Editing a minibinder against a putative lumazine-binding protein

The target was a putative lumazine-binding protein from Reichenbachiellaceae, or possibly one domain of it.

Target sequence: MKKLLLFILICTVPAISSAQSDEKETIMKVINQVFEAMRTRDSTLLKQCFTEAPNTFTAFINQEGESKLSIGDFSRFVNAVGQPKEQVWNEPIWNEKVEIDGNLASVWVDYAFYVDDQFSHCGVDAFHLIKRDDGWKIFHLVDTRRKTGCEVPDEFKP

Starting binder sequence: MALGFKGYTLEEILEILKKRGYDVDLEEVEEIMKPLVKEYLGKEYEIGTPEFKKAVSIALILAVQDPDESLEKVLKELIEKAKQ

Backbone model:
Amino acid sequence: MKKLLLFILICTVPAISSAQSDEKETIMKVINQVFEAMRTRDSTLLKQCFTEAPNTFTAFINQEGESKLSIGDFSRFVNAVGQPKEQVWNEPIWNEKVEIDGNLASVWVDYAFYVDDQFSHCGVDAFHLIKRDDGWKIFHLVDTRRKTGCEVPDEFKP
Amino acid sequence: MALGFKGYTLEEILEILKKRGYDVDLEEVEEIMKPLVKEYLGKEYEIGTPEFKKAVSIALILAVQDPDESLEKVLKELIEKAKQ
């Protein structure tokens, strides 16, 4: 009778899973803010999603079939987003995968990139985030790029 | 992703070409850019229109999406085509 009451207090484990699900939603809000910033040309919102000097890369296969890694320039990306241009940058994402270990998160999404209604390319955006006192921040971003085999969901086609 | 993009207007392209020693005006730059617009957008646009200026900007963004490409390589190829 008295030993049975101690086992009831141990069955609170489901609340931990709910807290991690809420954390994944918080992380995805940061990811979606990147694409909102691109769409609205808001370089201030864009920078808030990242650490101060994130590492960015593009992984691709060139025309000779060689595996390449291009180093990005985050300051250039921020400046390009903030330019007052008529064209709209649209980057729908799907198949989101989020993993969390303490203050580290990994996000893996399929994407397609459009300038207005013009298809540019598709691939994967791969993010790493760090949880700071001021929230989750992206410190590492790698994209892949291809022009075929995209399988863009119909709801995201212009 | 648009990592490392440089958006360029026709006026910015003109200034780049002048700094590289080309003696061109804006109309000549528009003629140089026509093949790029046709390649990436697949239509004819009238030079000197807002539609053409927008089309050039889009075509340049699309052309430099390949990480092996650069604005310098794209412009060099277009100038060489214009000499033919």
């Amino acid at each position: 009778m008295k030993k049975l009451l101690l086992f009831i207090l141990i069955c609170t484990v489901p609340a931990i899973s709910s807290a991690q699900s809420d954390e994944k939603e918080t992380i995805m809000k940061v990811i979606n803010q990147v694409f909102e910033a691109m769409r609205t040309r808001d370089s201030t919102l864009l920078k808030q999603c990242f650490t101060e000097a994130p590492n960015t890369f593009t992984a691709f296969i060139n025309q000779e079939g060689e595996s390449k890694l291009s180093i990005g320039d985050f300051s250039r990306f921020v400046n390009a987003v903030g330019q007052p241009k008529e064209q709209v940058w649209n980057e729908p994402i799907w198949n989101e995968k989020v993993e969390i270990d303490g203050n580290l998160a990994s996000v893996w999404v399929d994407y397609a990139f459009y300038v207005d209604d013009q298809f540019s390319h598709c691939g994967v955006d791969a993010f790493h985030l760090i949880k700071r006192d001021d929230g989750w921040k992206i410190f590492h971003l790698v994209d892949t790029r291809r022009k075929t085999g995209c399988e863009v969901p119909d709801e995201f086609k212009p | 992703m648009a990592l490392g993009f440089k958006g360029y207007t026709l006026e910015e392209i003109l200034e780049i070409l002048k700094k590289r020693g080309y003696d061109v005006d804006l109309e000549e730059v528009e003629e140089i850019m026509k093949p790029l617009v046709k390649e990436y957008l697949g239509k004819e646009y009238e030079i000197g229109t807002p539609e053409f200026k927008k089309a050039v900007s889009i075509a340049l963004i699309l052309a430099v999406q390949d990480p092996d490409e650069s604005l310098e390589k794209v412009l060099k190829e277009l100038i060489e085509k214009a000499k033919q």

Every structure here was computed, and every outcome rests on a prediction model's score for the interface, with no experiment to confirm it.

We began with P67D and D68N, in the loop after the binder's third helix, and this variant was inferior by the score to the starting design, our baseline. Binder P67 had rested against target T58 and F60, and binder D68 against F60. The variant could not be placed reliably on the target. Putting a charge where proline had met an aromatic ring may have been costly, but the two edits could not be judged separately.

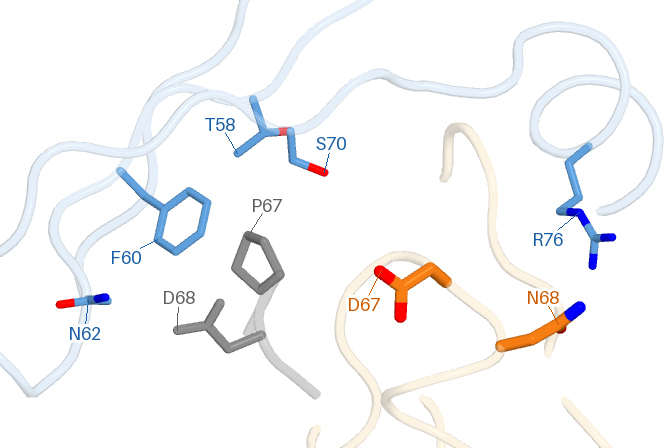
P67D and D68N laid onto the earlier pose near target T58 and F60, with old side chains in gray, new ones in orange and target residues in blue. Here and below, any dashes link polar atoms that lie close in one sampled model; the discussion ignores those that don't recur across predictions.

Next came F5Q, in the binder's N-terminal loop, with I61V, in its third helix. Together they were expected to enhance affinity. F5 had only grazed target R76, A80 and W89, and glutamine just brushed A80. At position 61, isoleucine had touched target Q87 and V115, whereas valine lay against W89 and V115. Shedding an underused aromatic ring could have helped, as could the new nonpolar contact with tryptophan. Both edits entered the baseline, with the credit undivided.

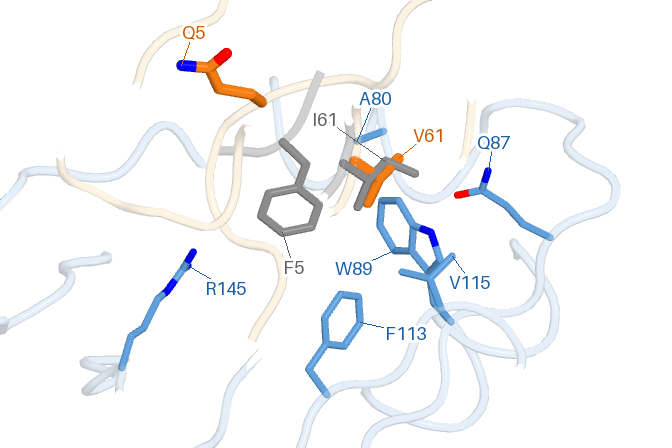
I61V and F5Q with target A80, Q87, W89 and V115.

Combining M1F with P67K was expected to hurt badly. The binder's M1 sat among target F35, M38, F77, E91, D125 and D143, with its backbone hydrogen-bonded to E91, Y111, H121 and R145. Phenylalanine also reached V34 and L141, but the backbone lost its bonds to E91 and Y111 while gaining one to D143. Lysine at 67, meanwhile, gave up proline's contact with target F60. A rigid ring may have fitted the pocket less well than flexible methionine, although either edit could have been responsible.

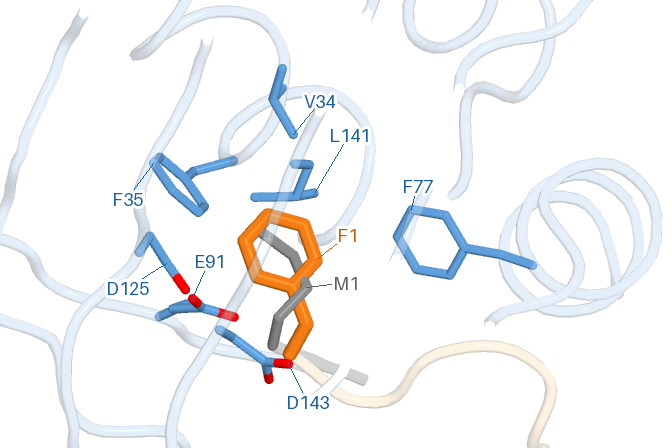
M1F among target V34, F35, F77, E91, D125, L141 and D143.

Q65I, in the binder's third helix, made little difference to the score and was not kept. Isoleucine preserved the packing against target F113 and H121 and the backbone hydrogen bond to R145. It could not make glutamine's side-chain bond to R145, so that bond appeared dispensable, at least with this replacement.

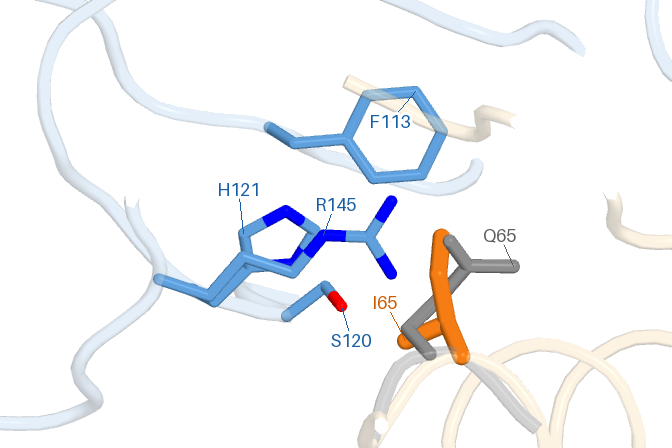
Q65I beside target F113, H121 and R145.

With K6Q, predicted affinity stayed about where it was, and so did the baseline. Lysine and glutamine alike only skimmed target A80 and Q83 from the binder's N-terminal loop, which suggested that the positive charge contributed little there.

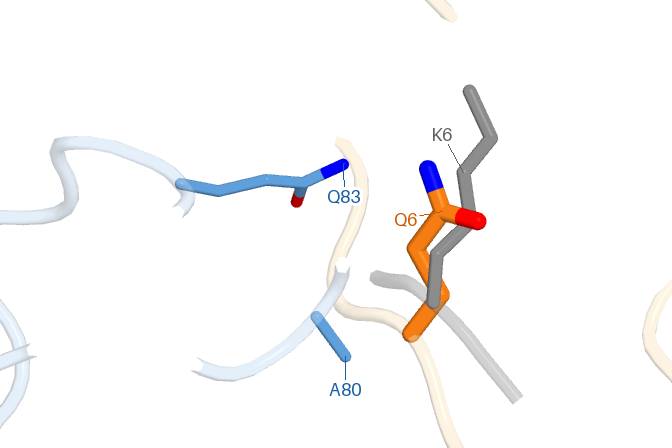
K6Q near target A80 and Q83.

One residue along, G7A was expected neither to help nor to hurt. Glycine's backbone had formed a hydrogen bond with target Q83, and alanine leaned on target K85 instead. Elsewhere, binder D68 regained a contact with target F60, while binder L41 lost one with target Q118. These exchanges may have canceled out, and glycine stayed.

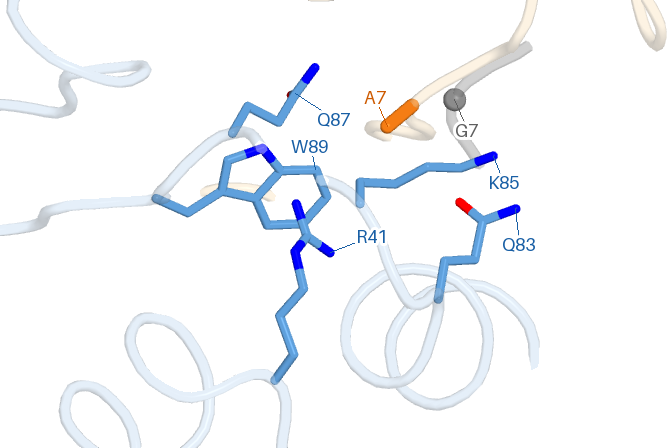
G7A with target Q83, K85, Q87 and W89.

L3M also came out roughly level with the baseline and was set aside. The binder's leucine touched target F77 and L141, and the longer methionine kept those neighbors while extending to T56 and D143. Either nonpolar side chain seemed to serve this patch, and touching more of the target brought no evident reward.

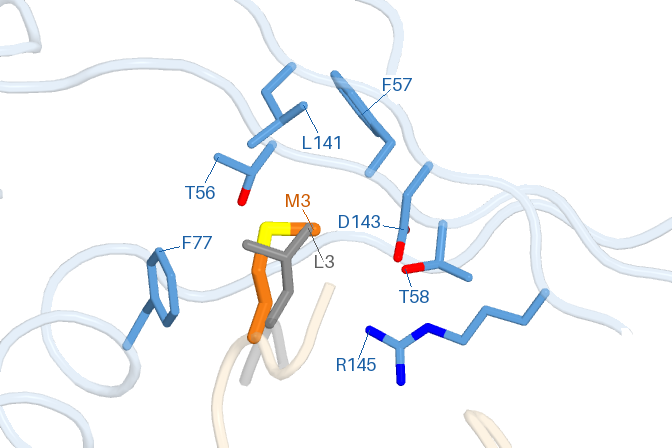
L3M against target T56, F77, L141 and D143.

We then saw M1F paired with L62E, a variant far inferior by the score. No trustworthy binding pose emerged, so there were no new contacts to read. In the baseline, M1 filled its pocket and L62, on the binder's third helix, lay against target V115 and S120. Glutamate would have brought a charge to that partly nonpolar surface. Both variants containing F1 had now fared very poorly, which cast suspicion on it, though each carried another edit.

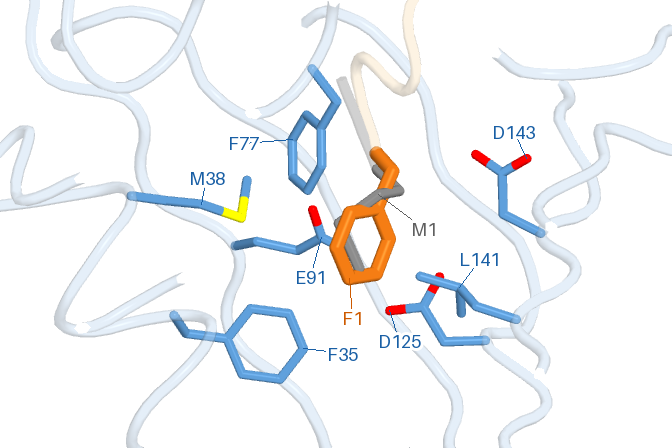
M1F with target F35, M38, F77, E91, D125, L141 and D143.

V64S, also in the third helix, was expected to help, and it joined the baseline. Neither valine nor serine made a lasting contact with the target. Binder D68 did return to target F60, but that had also happened with G7A, to no benefit. The contacts therefore left the gain unexplained, and an indirect effect on the end of the helix was only a possibility.

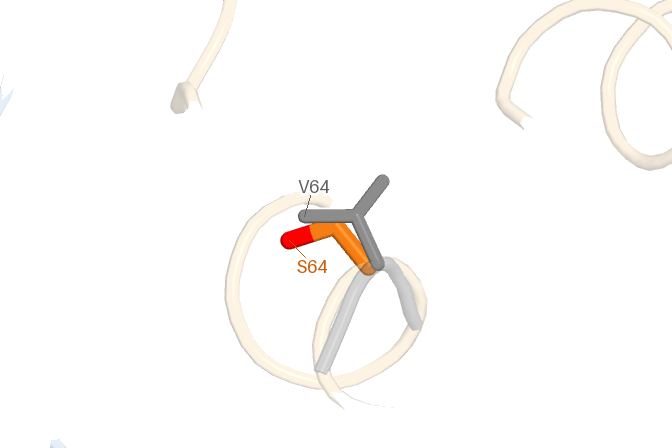
V64S, with no target residue close enough to be drawn.

The charge reversal K54E was expected to reduce affinity sharply. From the binder's third helix, K54 had formed a salt bridge with target D116 and a hydrogen bond to the backbone of target E86. Glutamate could replace neither, and it would have faced a like charge on D116. The variant had no dependable pose, and since this edit stood alone, it made a good case for keeping the lysine.

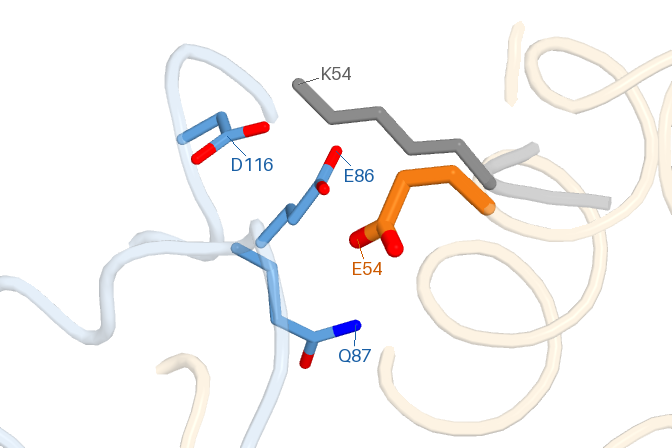
K54E laid onto the earlier pose, near target E86, Q87 and D116.

For M1N together with V61N, the score was again far inferior. Asparagine at binder position 1 kept backbone bonds to target Y111, H121 and R145, but lost the one to E91 and all of methionine's packing against F35, M38 and F77. Asparagine at 61 hydrogen-bonded to target Q87 and W89, where valine had packed against the tryptophan. The new polar bonds apparently could not repay the lost nonpolar contact. The vacated pocket was the likelier culprit, but this pairing could not establish that.

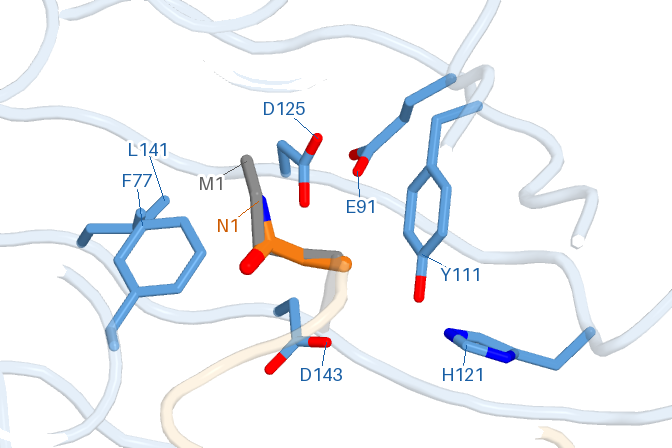
M1N with target F77, E91, Y111, H121, D125 and D143.

On its own, S57L was expected to hurt severely. The small serine on the binder's third helix had hydrogen-bonded to target Q87, and with leucine the model found no convincing arrangement of the complex. Leucine has no hydroxyl and needs much more room, so the lost bond, crowding against the target's loop, or both could have been the cause.

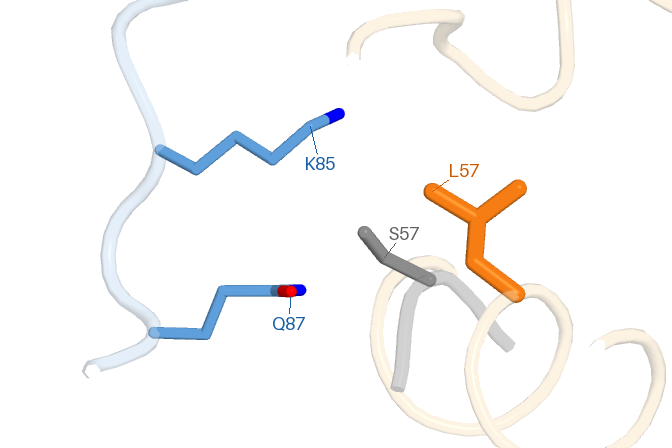
S57L laid onto the earlier pose, beside target K85 and Q87.

Returning to binder position 65, Q65L was expected to reduce affinity. Like isoleucine before it, leucine kept the packing on target F113 and H121 and lost the side-chain bond to R145, so that loss alone was an unlikely explanation. This time, however, binder P67 came away from target T58, and binder D68 from target F60. Leucine's different shape may have shifted the loop that followed. Glutamine remained in the baseline.

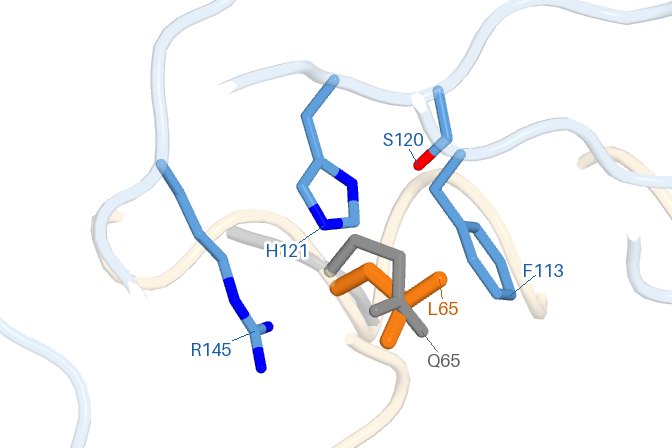
Q65L beside target F113, H121 and R145.

G7T, in the N-terminal loop, proved far superior by the score and became part of the baseline. Glycine had by then only glanced off target Q83 and K85, and threonine had no persistent target contact at all. The differences lay elsewhere: binder M1 gained packing against target V34 and a backbone bond to target D125, while binder V61 and L62 lost touch with target V115 and Q118, respectively. Threonine may have shaped the loop so that M1 sat better. Because alanine had not helped, simply replacing glycine did not seem to be enough.

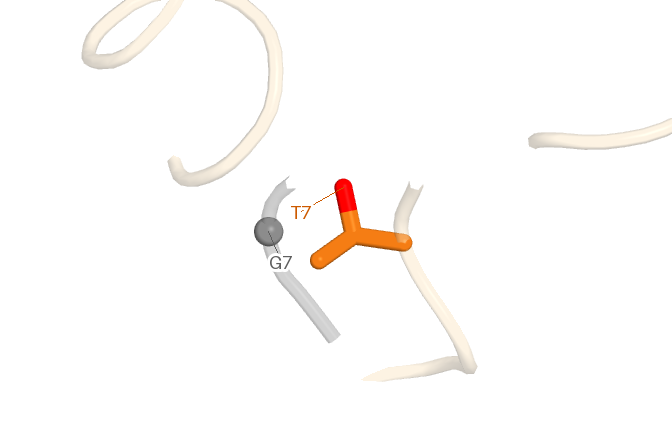
G7T, with the old binder laid onto the new pose and no target residue near enough to be drawn.

L71P, in the binder's fourth helix, was expected to reduce affinity greatly and was dropped. Neither residue stayed in contact with the target, and the one visible loss was distant in sequence, between binder L3 and target T56. Proline lacks a backbone amide hydrogen and often disrupts helices, so the damage plausibly came through the binder's own fold.

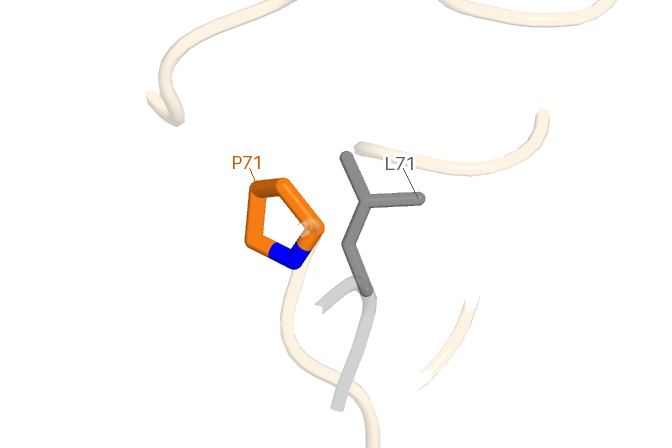
L71P, with no target residue within drawing distance.

T7S left predicted affinity essentially unchanged, and threonine was retained. Serine, too, stayed clear of the target. Since it matched threonine, whereas alanine had only matched glycine in an earlier baseline, the useful feature at binder position 7 may have been the hydroxyl, perhaps acting within the binder.

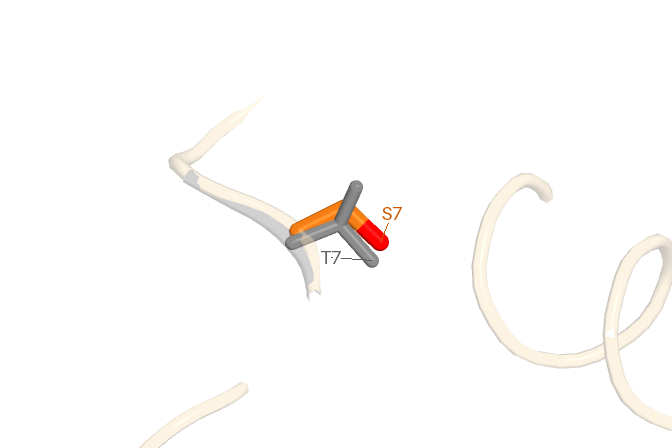
T7S, with no target residue close enough to be shown.

The best design overall thus carried F5Q, G7T, I61V and V64S. It was far superior to the start by the score, and its interface was predicted with confidence.

Final binder sequence: MALGQKTYTLEEILEILKKRGYDVDLEEVEEIMKPLVKEYLGKEYEIGTPEFKKAVSIALVLASQDPDESLEKVLKELIEKAKQ

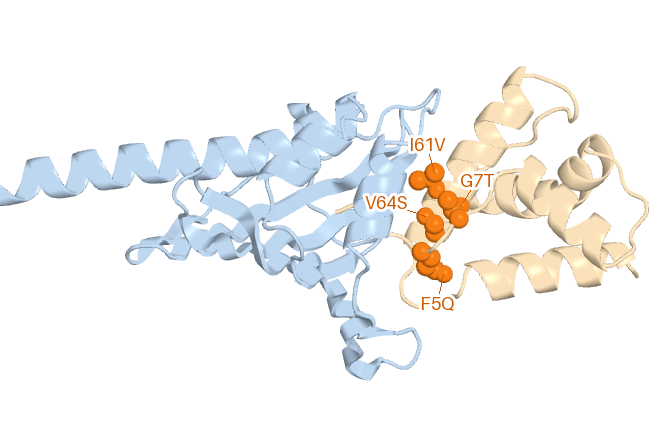
The whole final complex, with the target in pale blue, the binder in pale orange and the side chains that differ from the start as orange spheres.

So what did this target want? The predictions favored a binder with methionine at position 1, enclosed by target V34, F35, M38, F77, F127 and L141, with its backbone bonded to nearby polar residues. Variants with phenylalanine or asparagine there did very poorly, though always alongside another edit. Next to it, binder A2 lay against target W89 and F113, and position 3 accepted leucine or methionine against target F77 and L141.

Along the binder's third helix, the predictions favored a positive K54 facing target D116 and a small, hydrogen-bonding S57 facing target Q87. Nonpolar I58, V61 and L62 covered the surface around target W89 and V115, and position 65 took glutamine or isoleucine against target F113 and H121. Binder P67 and D68 completed the interface at target F60. Away from direct contact, the model preferred threonine or serine at binder position 7 and serine at 64.

The clearest things to avoid, by these predictions, were a negative charge at binder position 54, a bulky nonpolar residue at 57 and proline at 71, with leucine at 65 a lesser liability. Polar or charged replacements at 61, 62 and 67 also looked unpromising, although that evidence came only from paired edits.